Variants of a minibinder against a DUF306 domain-containing protein

Target, a DUF306 domain-containing protein: MLETAQAALPLQITRAELGPDPILLLSGPGWAANFSCDWSLEGNGHRIDRNYSDGNILNDAAECTTQDLEFLIDQQIEAITSNAQMIDPIFQISGGIELRVHAETDIDPWVLGLPGITLVGIADKPQ

Starting binder: MSPLMRKIFRRAYNYIFALEESNRQAEAGLMSKANMKTVLDIIEKSIKNIAKNIEKVLGENPEDVKYLKSLLEKVKELFEKLKKIYNQ

All structures, and all verdicts on whether an edit strengthens, weakens or preserves binding, are computed rather than measured.

1. In a word, the predicted effect of N14T is neutral. Asn14, on the binder's first helix, hydrogen-bonds to target Asn34, Ser36 and the backbone of Asp108. Threonine keeps only the Ser36 bond but rests against target Val111, so nonpolar contact may offset the lost bonds. The starting design remains the current lead.

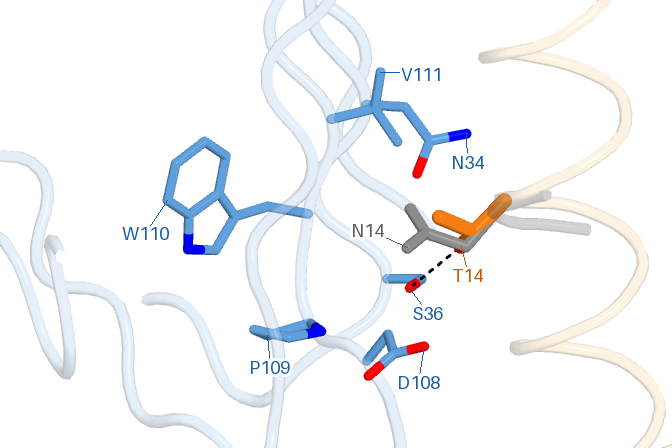
N14T is shown with the old side chain in gray, the new one in orange and target residues, including Asn34, Ser36 and Val111, in blue. Here and below, any dashes link polar atoms that lie close in one sampled model; only those that persist from model to model count as bonds in the text.

2. Relative to the current lead, Y15K, F17Q and N35L together make a far poorer predicted binder. In the lead, Tyr15 hydrogen-bonds to target Asp108, Phe17 covers target Ala32, Ala33, Asn34 and Val111, and Asn35, on the second helix, bonds to the backbone of target Gly116. The variant cannot be placed reliably on the target. Losing two aromatic rings and an amide could explain this, but the blame cannot be divided.

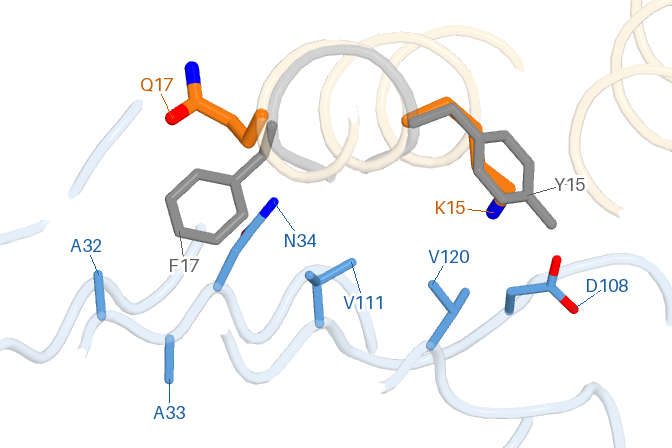
F17Q and Y15K are overlaid on the lead's pose near target Ala32, Asn34, Asp108 and Val111.

3. With R10K, Y13W and S46N, the modelled complex seems about as tightly bound, and the lead is unchanged. Binder Lys10 preserves the salt bridges to target Asp21 and Glu104. Trp13, like the tyrosine before it, lies against target Pro20 and Ile23, and it hydrogen-bonds to target Asn34. Neither residue at binder position 46 makes a lasting contact. Conserving charge and aromatic character appears sufficient here.

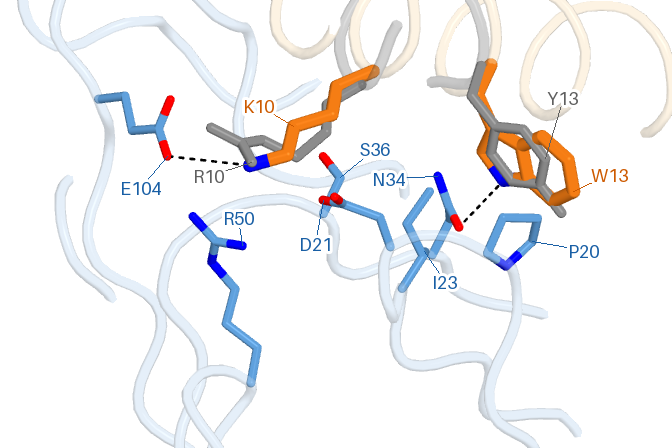
R10K and Y13W are shown with target Pro20, Asp21, Ile23, Asn34 and Glu104.

4. The predicted affinity of Q25K is an improvement over the current lead. Gln25, late in the binder's first helix, hydrogen-bonds to the target backbone at Leu114, Gly116 and Ile117. Lysine instead lies against Gly116 and Ile117, perhaps suiting them through its long hydrocarbon stem. Neighbouring shifts may also matter: binder Asn35 moves its backbone bond from target Gly116 to Thr118, binder Arg11 gains contact with target Ile107, and binder Met31 leaves target Ile117. Q25K is carried forward.

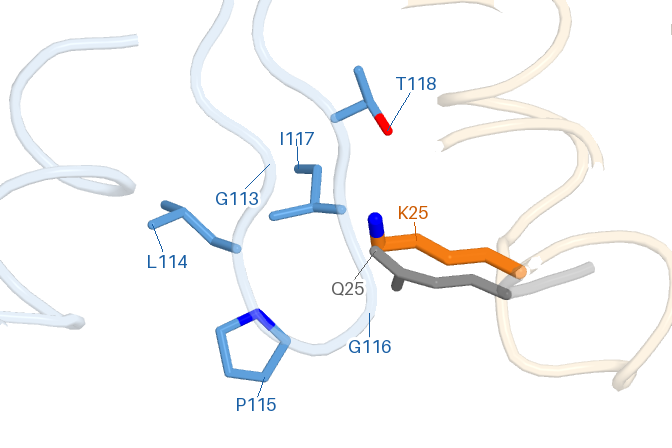
Q25K is shown with target Leu114, Gly116, Ile117 and Thr118.

5. N14F, when compared with the current lead, produces far looser predicted binding. In the lead, Asn14 hydrogen-bonds to target Asn34 and Ser36 and fits against Ser36 and Trp110. Phenylalanine cannot form these bonds and is probably too large for the space. No dependable model of the complex emerges.

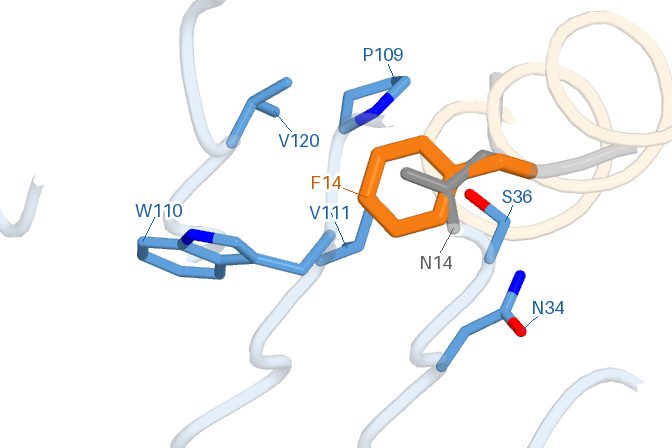
N14F is overlaid on the lead's pose near target Asn34, Ser36 and Trp110.

6. Applied to this binder, F9W is predicted to be detrimental to binding. Both rings contact target Pro20, Asp21 and Ile23, so the larger one finds no new partner. Binder Arg10 gains contact with target Tyr52, but binder Arg6 loses its hydrogen bond to the backbone of target Asp21. The added bulk may unsettle this end of the first helix.

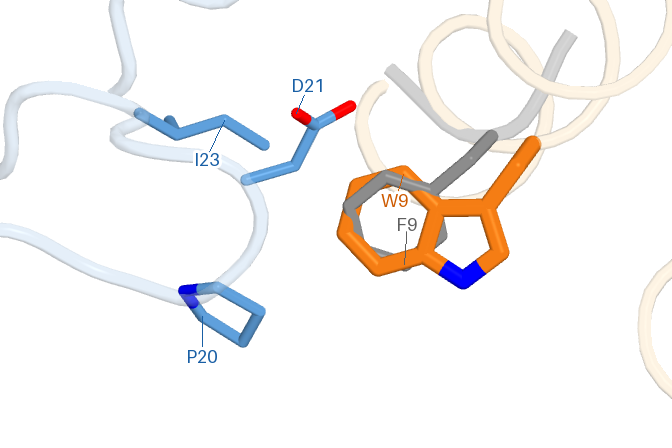
F9W is shown with target Pro20, Asp21 and Ile23.

7. Put briefly, the prediction for F17T is far worse. Binder Phe17 spreads over a largely nonpolar strand surface formed by target Ala32, Ala33, Asn34 and Val111. Threonine is probably too short and polar to cover it, and the variant has no well-defined bound position.

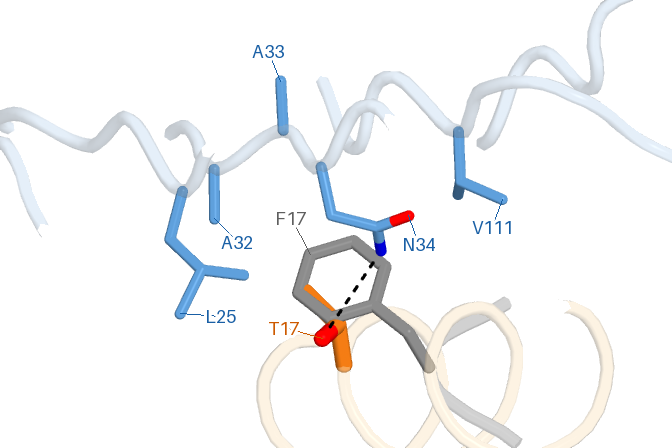
F17T is shown with target Leu25, Ala32, Ala33, Asn34 and Val111.

8. Relative to the current lead, F17Y makes the design a much poorer binder in the prediction. Tyrosine retains the ring that covers the patch around target Ala32 and Val111, yet no trustworthy complex results. The added hydroxyl may lack room or a bonding partner. Together with F17T, this suggests that the site needs a closely fitting, nonpolar side chain.

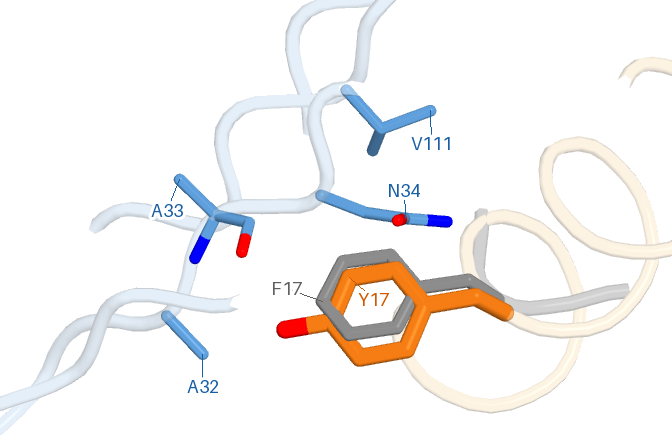
F17Y is overlaid on the lead's pose near target Ala32, Ala33, Asn34 and Val111.

9. With S22A, the computed complex seems more loosely bound. Ser22, on the binder's first helix, hydrogen-bonds to target Thr118, which alanine only grazes. Binder Lys25 picks up a bond to Thr118, but this apparently does not make up for the missing hydroxyl.

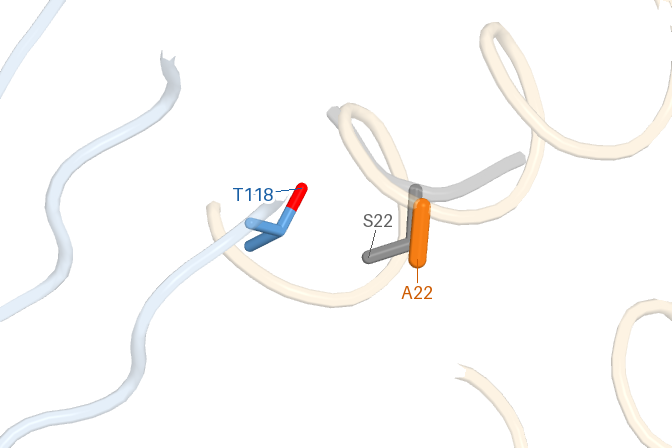
S22A is shown with target Thr118.

10. For R10A, Y13D and N35Y together, predicted affinity declines steeply from the current lead. In the lead, Arg10 forms a salt bridge with target Asp21, Tyr13 covers target Pro20, Ile23 and Asn34, and Asn35 bonds to the backbone of target Thr118. The variant's placement is uncertain. Removing a positive charge and adding a negative one near an acidic loop is plausibly costly, though no edit is tested alone.

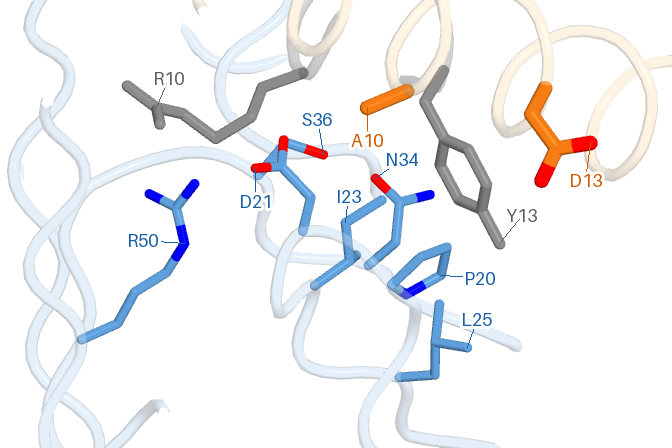
R10A and Y13D are shown with target Pro20, Asp21, Ile23, Asn34 and Ser36.

11. R6K, R10G and F17L, compared with the current lead, produce much looser computed binding. Both binder arginines pair with target Asp21 in the lead, whereas the variant yields no reliable arrangement. Lysine keeps its position's charge, glycine removes a charge and tends to weaken helices, and leucine lacks the flat face of binder Phe17. Any of these edits could contribute.

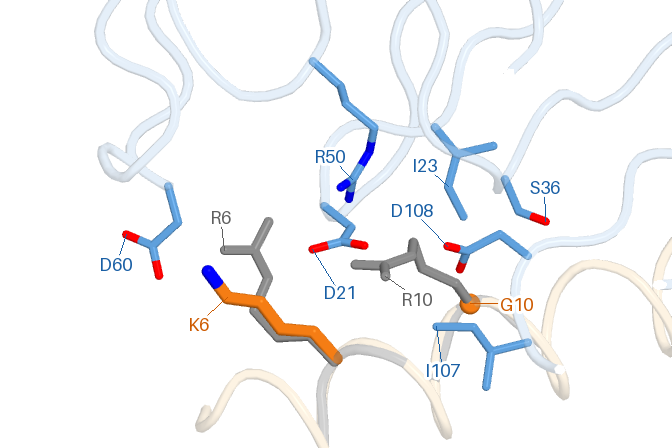
R10G and R6K are overlaid on the lead's pose near target Asp21, Ser36 and Arg50.

12. Applied to the current lead, R6E is predicted to be severely detrimental to binding. Binder Arg6 engages target Asp21 through a salt bridge and a backbone hydrogen bond, despite lying near target Arg50. Glutamate could in principle attract Arg50, but no convincing complex forms. Pairing with Asp21 appears to matter more than relieving that repulsion.

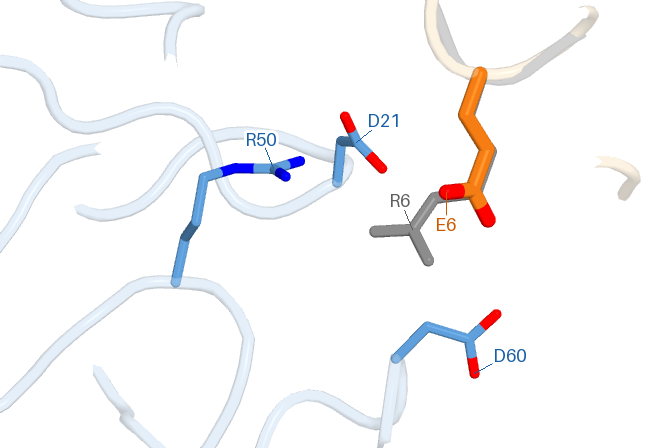
R6E is overlaid on the lead's pose near target Asp21, Arg50 and Asp60.

13. Summed up in a word, the prediction for N14T, now alongside Q25K, is better. Threonine here retains the hydrogen bonds to both target Asn34 and Ser36, and trades packing against Ser36 and Trp110 for Asn34, Pro109 and Val111. In variant 1, the same edit cost the bonds to target Asn34 and Asp108. Here the former survives and the latter is already absent, which may explain the difference. N14T joins the lead.

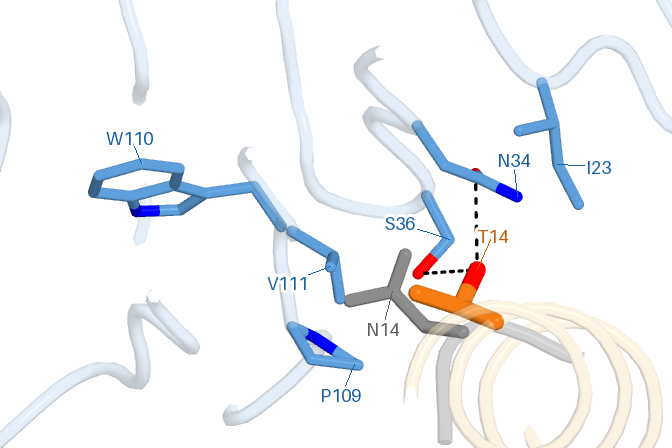
N14T is shown with target Asn34, Ser36, Pro109, Trp110 and Val111.

14. Relative to the current lead, S22M makes a poorer predicted binder. Methionine touches target Thr118 without the serine's hydrogen bond, and binder Lys25 loses its packing against target Gly116 and Ile117, although other contacts form nearby. Since both a smaller and a larger nonpolar residue fall short, the hydroxyl is probably what this position needs.

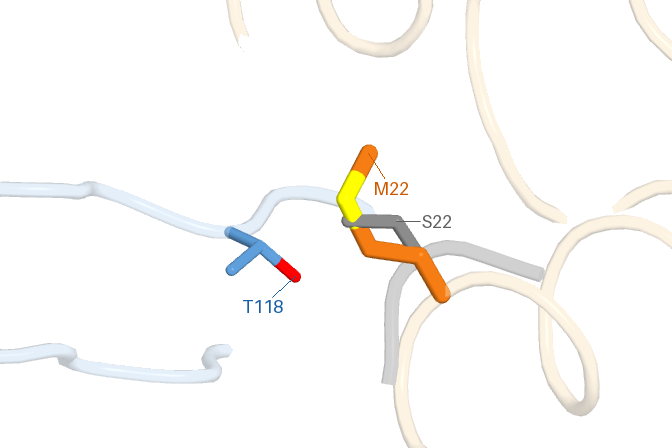
S22M is shown with target Thr118.

15. With K7R, R11V and T14V, the modelled complex seems far more loosely bound. In the lead, Lys7 and Arg11 form salt bridges with target Asp106 and Asp108, respectively, and Thr14 bonds to target Asn34 and Ser36. The variant settles into no clear position. Arginine conserves a charge, but the valines can make none of these polar interactions, a likely cause that the combined edits leave unproven.

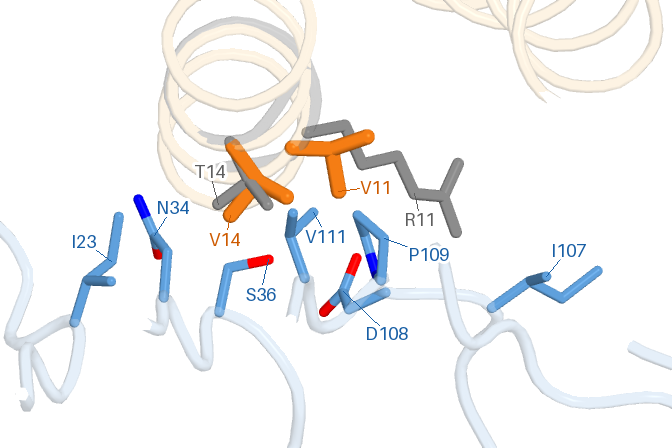
T14V and R11V are overlaid on the lead's pose near target Asn34, Ser36, Ile107 and Asp108.

16. The expected affinity of V39L marks a large decline from the current lead. Val39, on the binder's second helix, sits against target Thr118. Leucine gives up that contact and only brushes target Val120, while binder Thr14 loses contact with target Val111. Both side chains are nonpolar, so shape is the likelier cause, though these small shifts hardly explain so large a drop.

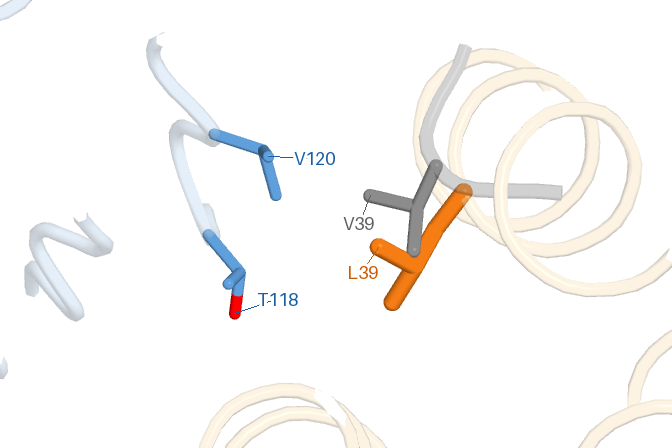
V39L is shown with target Thr118 and Val120.

17. R11H, T14N and Y15A, when compared with the current lead, produce far tighter predicted binding. Binder Arg11 bonds to the backbone of target Ile107 and forms a salt bridge with Asp108, whereas histidine nestles against both and hydrogen-bonds to Asp108. The binder's restored Asn14 bonds to target Asn34, Ser36 and the Asp108 backbone, and Ala15 gives up the tyrosine's contact with target Pro109. Binder Arg10 also exchanges a salt bridge with target Asp108 for one with Glu104. Smaller residues at 11 and 15 may let the helix fit this loop better, but no single edit can be credited. All three are carried forward.

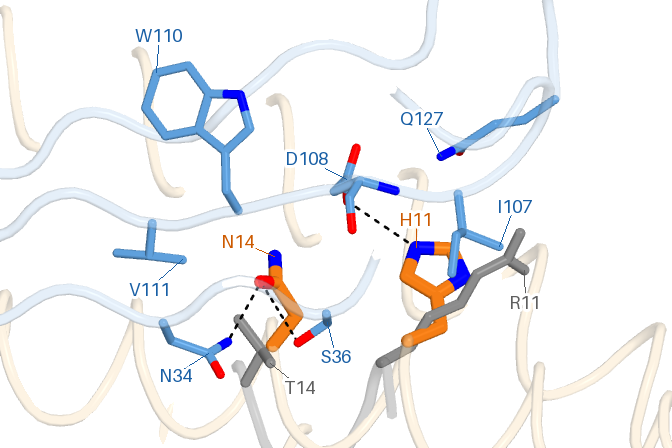
T14N and R11H are shown with target Asn34, Ser36, Ile107, Asp108 and Trp110.

18. Applied to this binder, N49Y is predicted to harm binding. Asn49, on the second helix, only skims target Asp106, Ile107 and Gln127, and tyrosine skims Asp106 alone. Binder Arg10 gains contacts, but binder Phe9 leaves target Pro20 and Asp21, and binder His11 loses its bond to target Asp108. The cost may therefore be indirect.

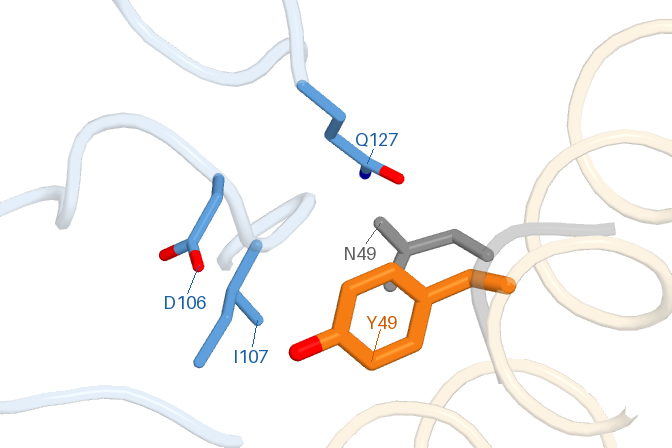
N49Y is shown with target Asp106, Ile107 and Gln127.

19. In short, the prediction for K45A is far worse. Lys45, on the binder's second helix, makes only glancing contact with target Gln127, yet the alanine variant cannot be positioned with any certainty. The contacts do not explain this result, although a positive charge may help attract this acidic target.

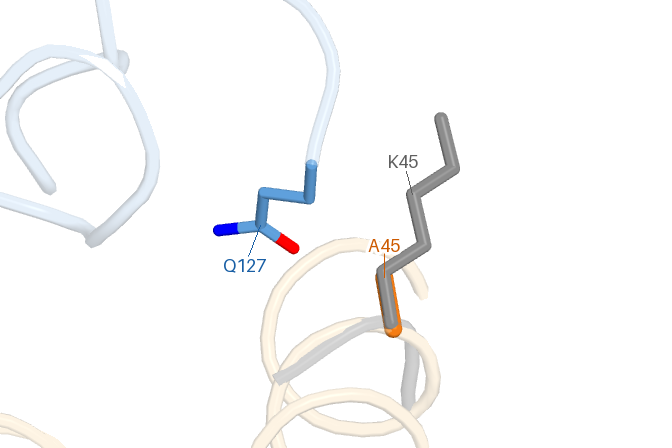
K45A is overlaid on the lead's pose near target Gln127.

The best design is variant 17, which has a confidently modelled interface and is predicted to bind far better than the start. Its net edits are R11H, Y15A and Q25K, since position 14 returns to asparagine.

Final binder: MSPLMRKIFRHAYNAIFALEESNRKAEAGLMSKANMKTVLDIIEKSIKNIAKNIEKVLGENPEDVKYLKSLLEKVKELFEKLKKIYNQ

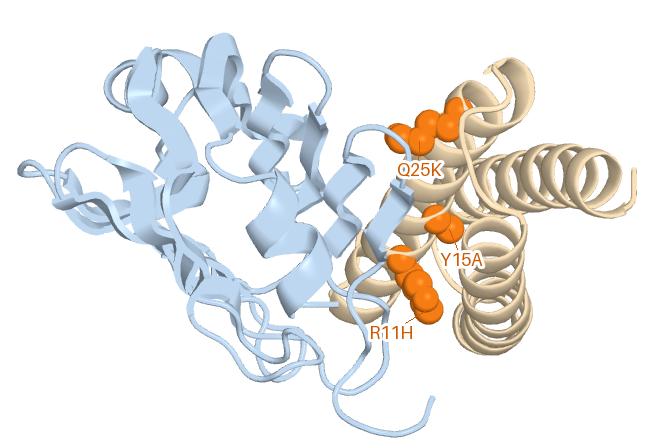
The whole final complex is shown with the target in pale blue, the binder in pale orange and the side chains that differ from the start as orange spheres.

Against this target, the predictions favor a binder whose first helix carries most of the interface. They favor positive residues at binder positions 6, 7 and 10, facing target Asp21, Glu104 and Asp106, and aromatic rings at 9 and 13 beside target Pro20, with phenylalanine preferred to tryptophan at 9. At the centre, position 17 calls for phenylalanine, and position 14 for a compact partner for target Asn34 and Ser36, either asparagine or threonine according to context. The best combination places binder Asn14 with His11 and Ala15. Along target Gly116 to Thr118, the favored binder residues are serine at 22, lysine at 25 and valine at 39, with Asn35 bonding to the backbone.

The predictions disfavor a negative charge at binder position 6, a large ring at 14, a hydroxyl-bearing residue at 17 and the loss of the hydroxyl at 22. On the second helix, they argue against extra bulk at 39 or 49, and against removing Lys45, however peripheral it looks.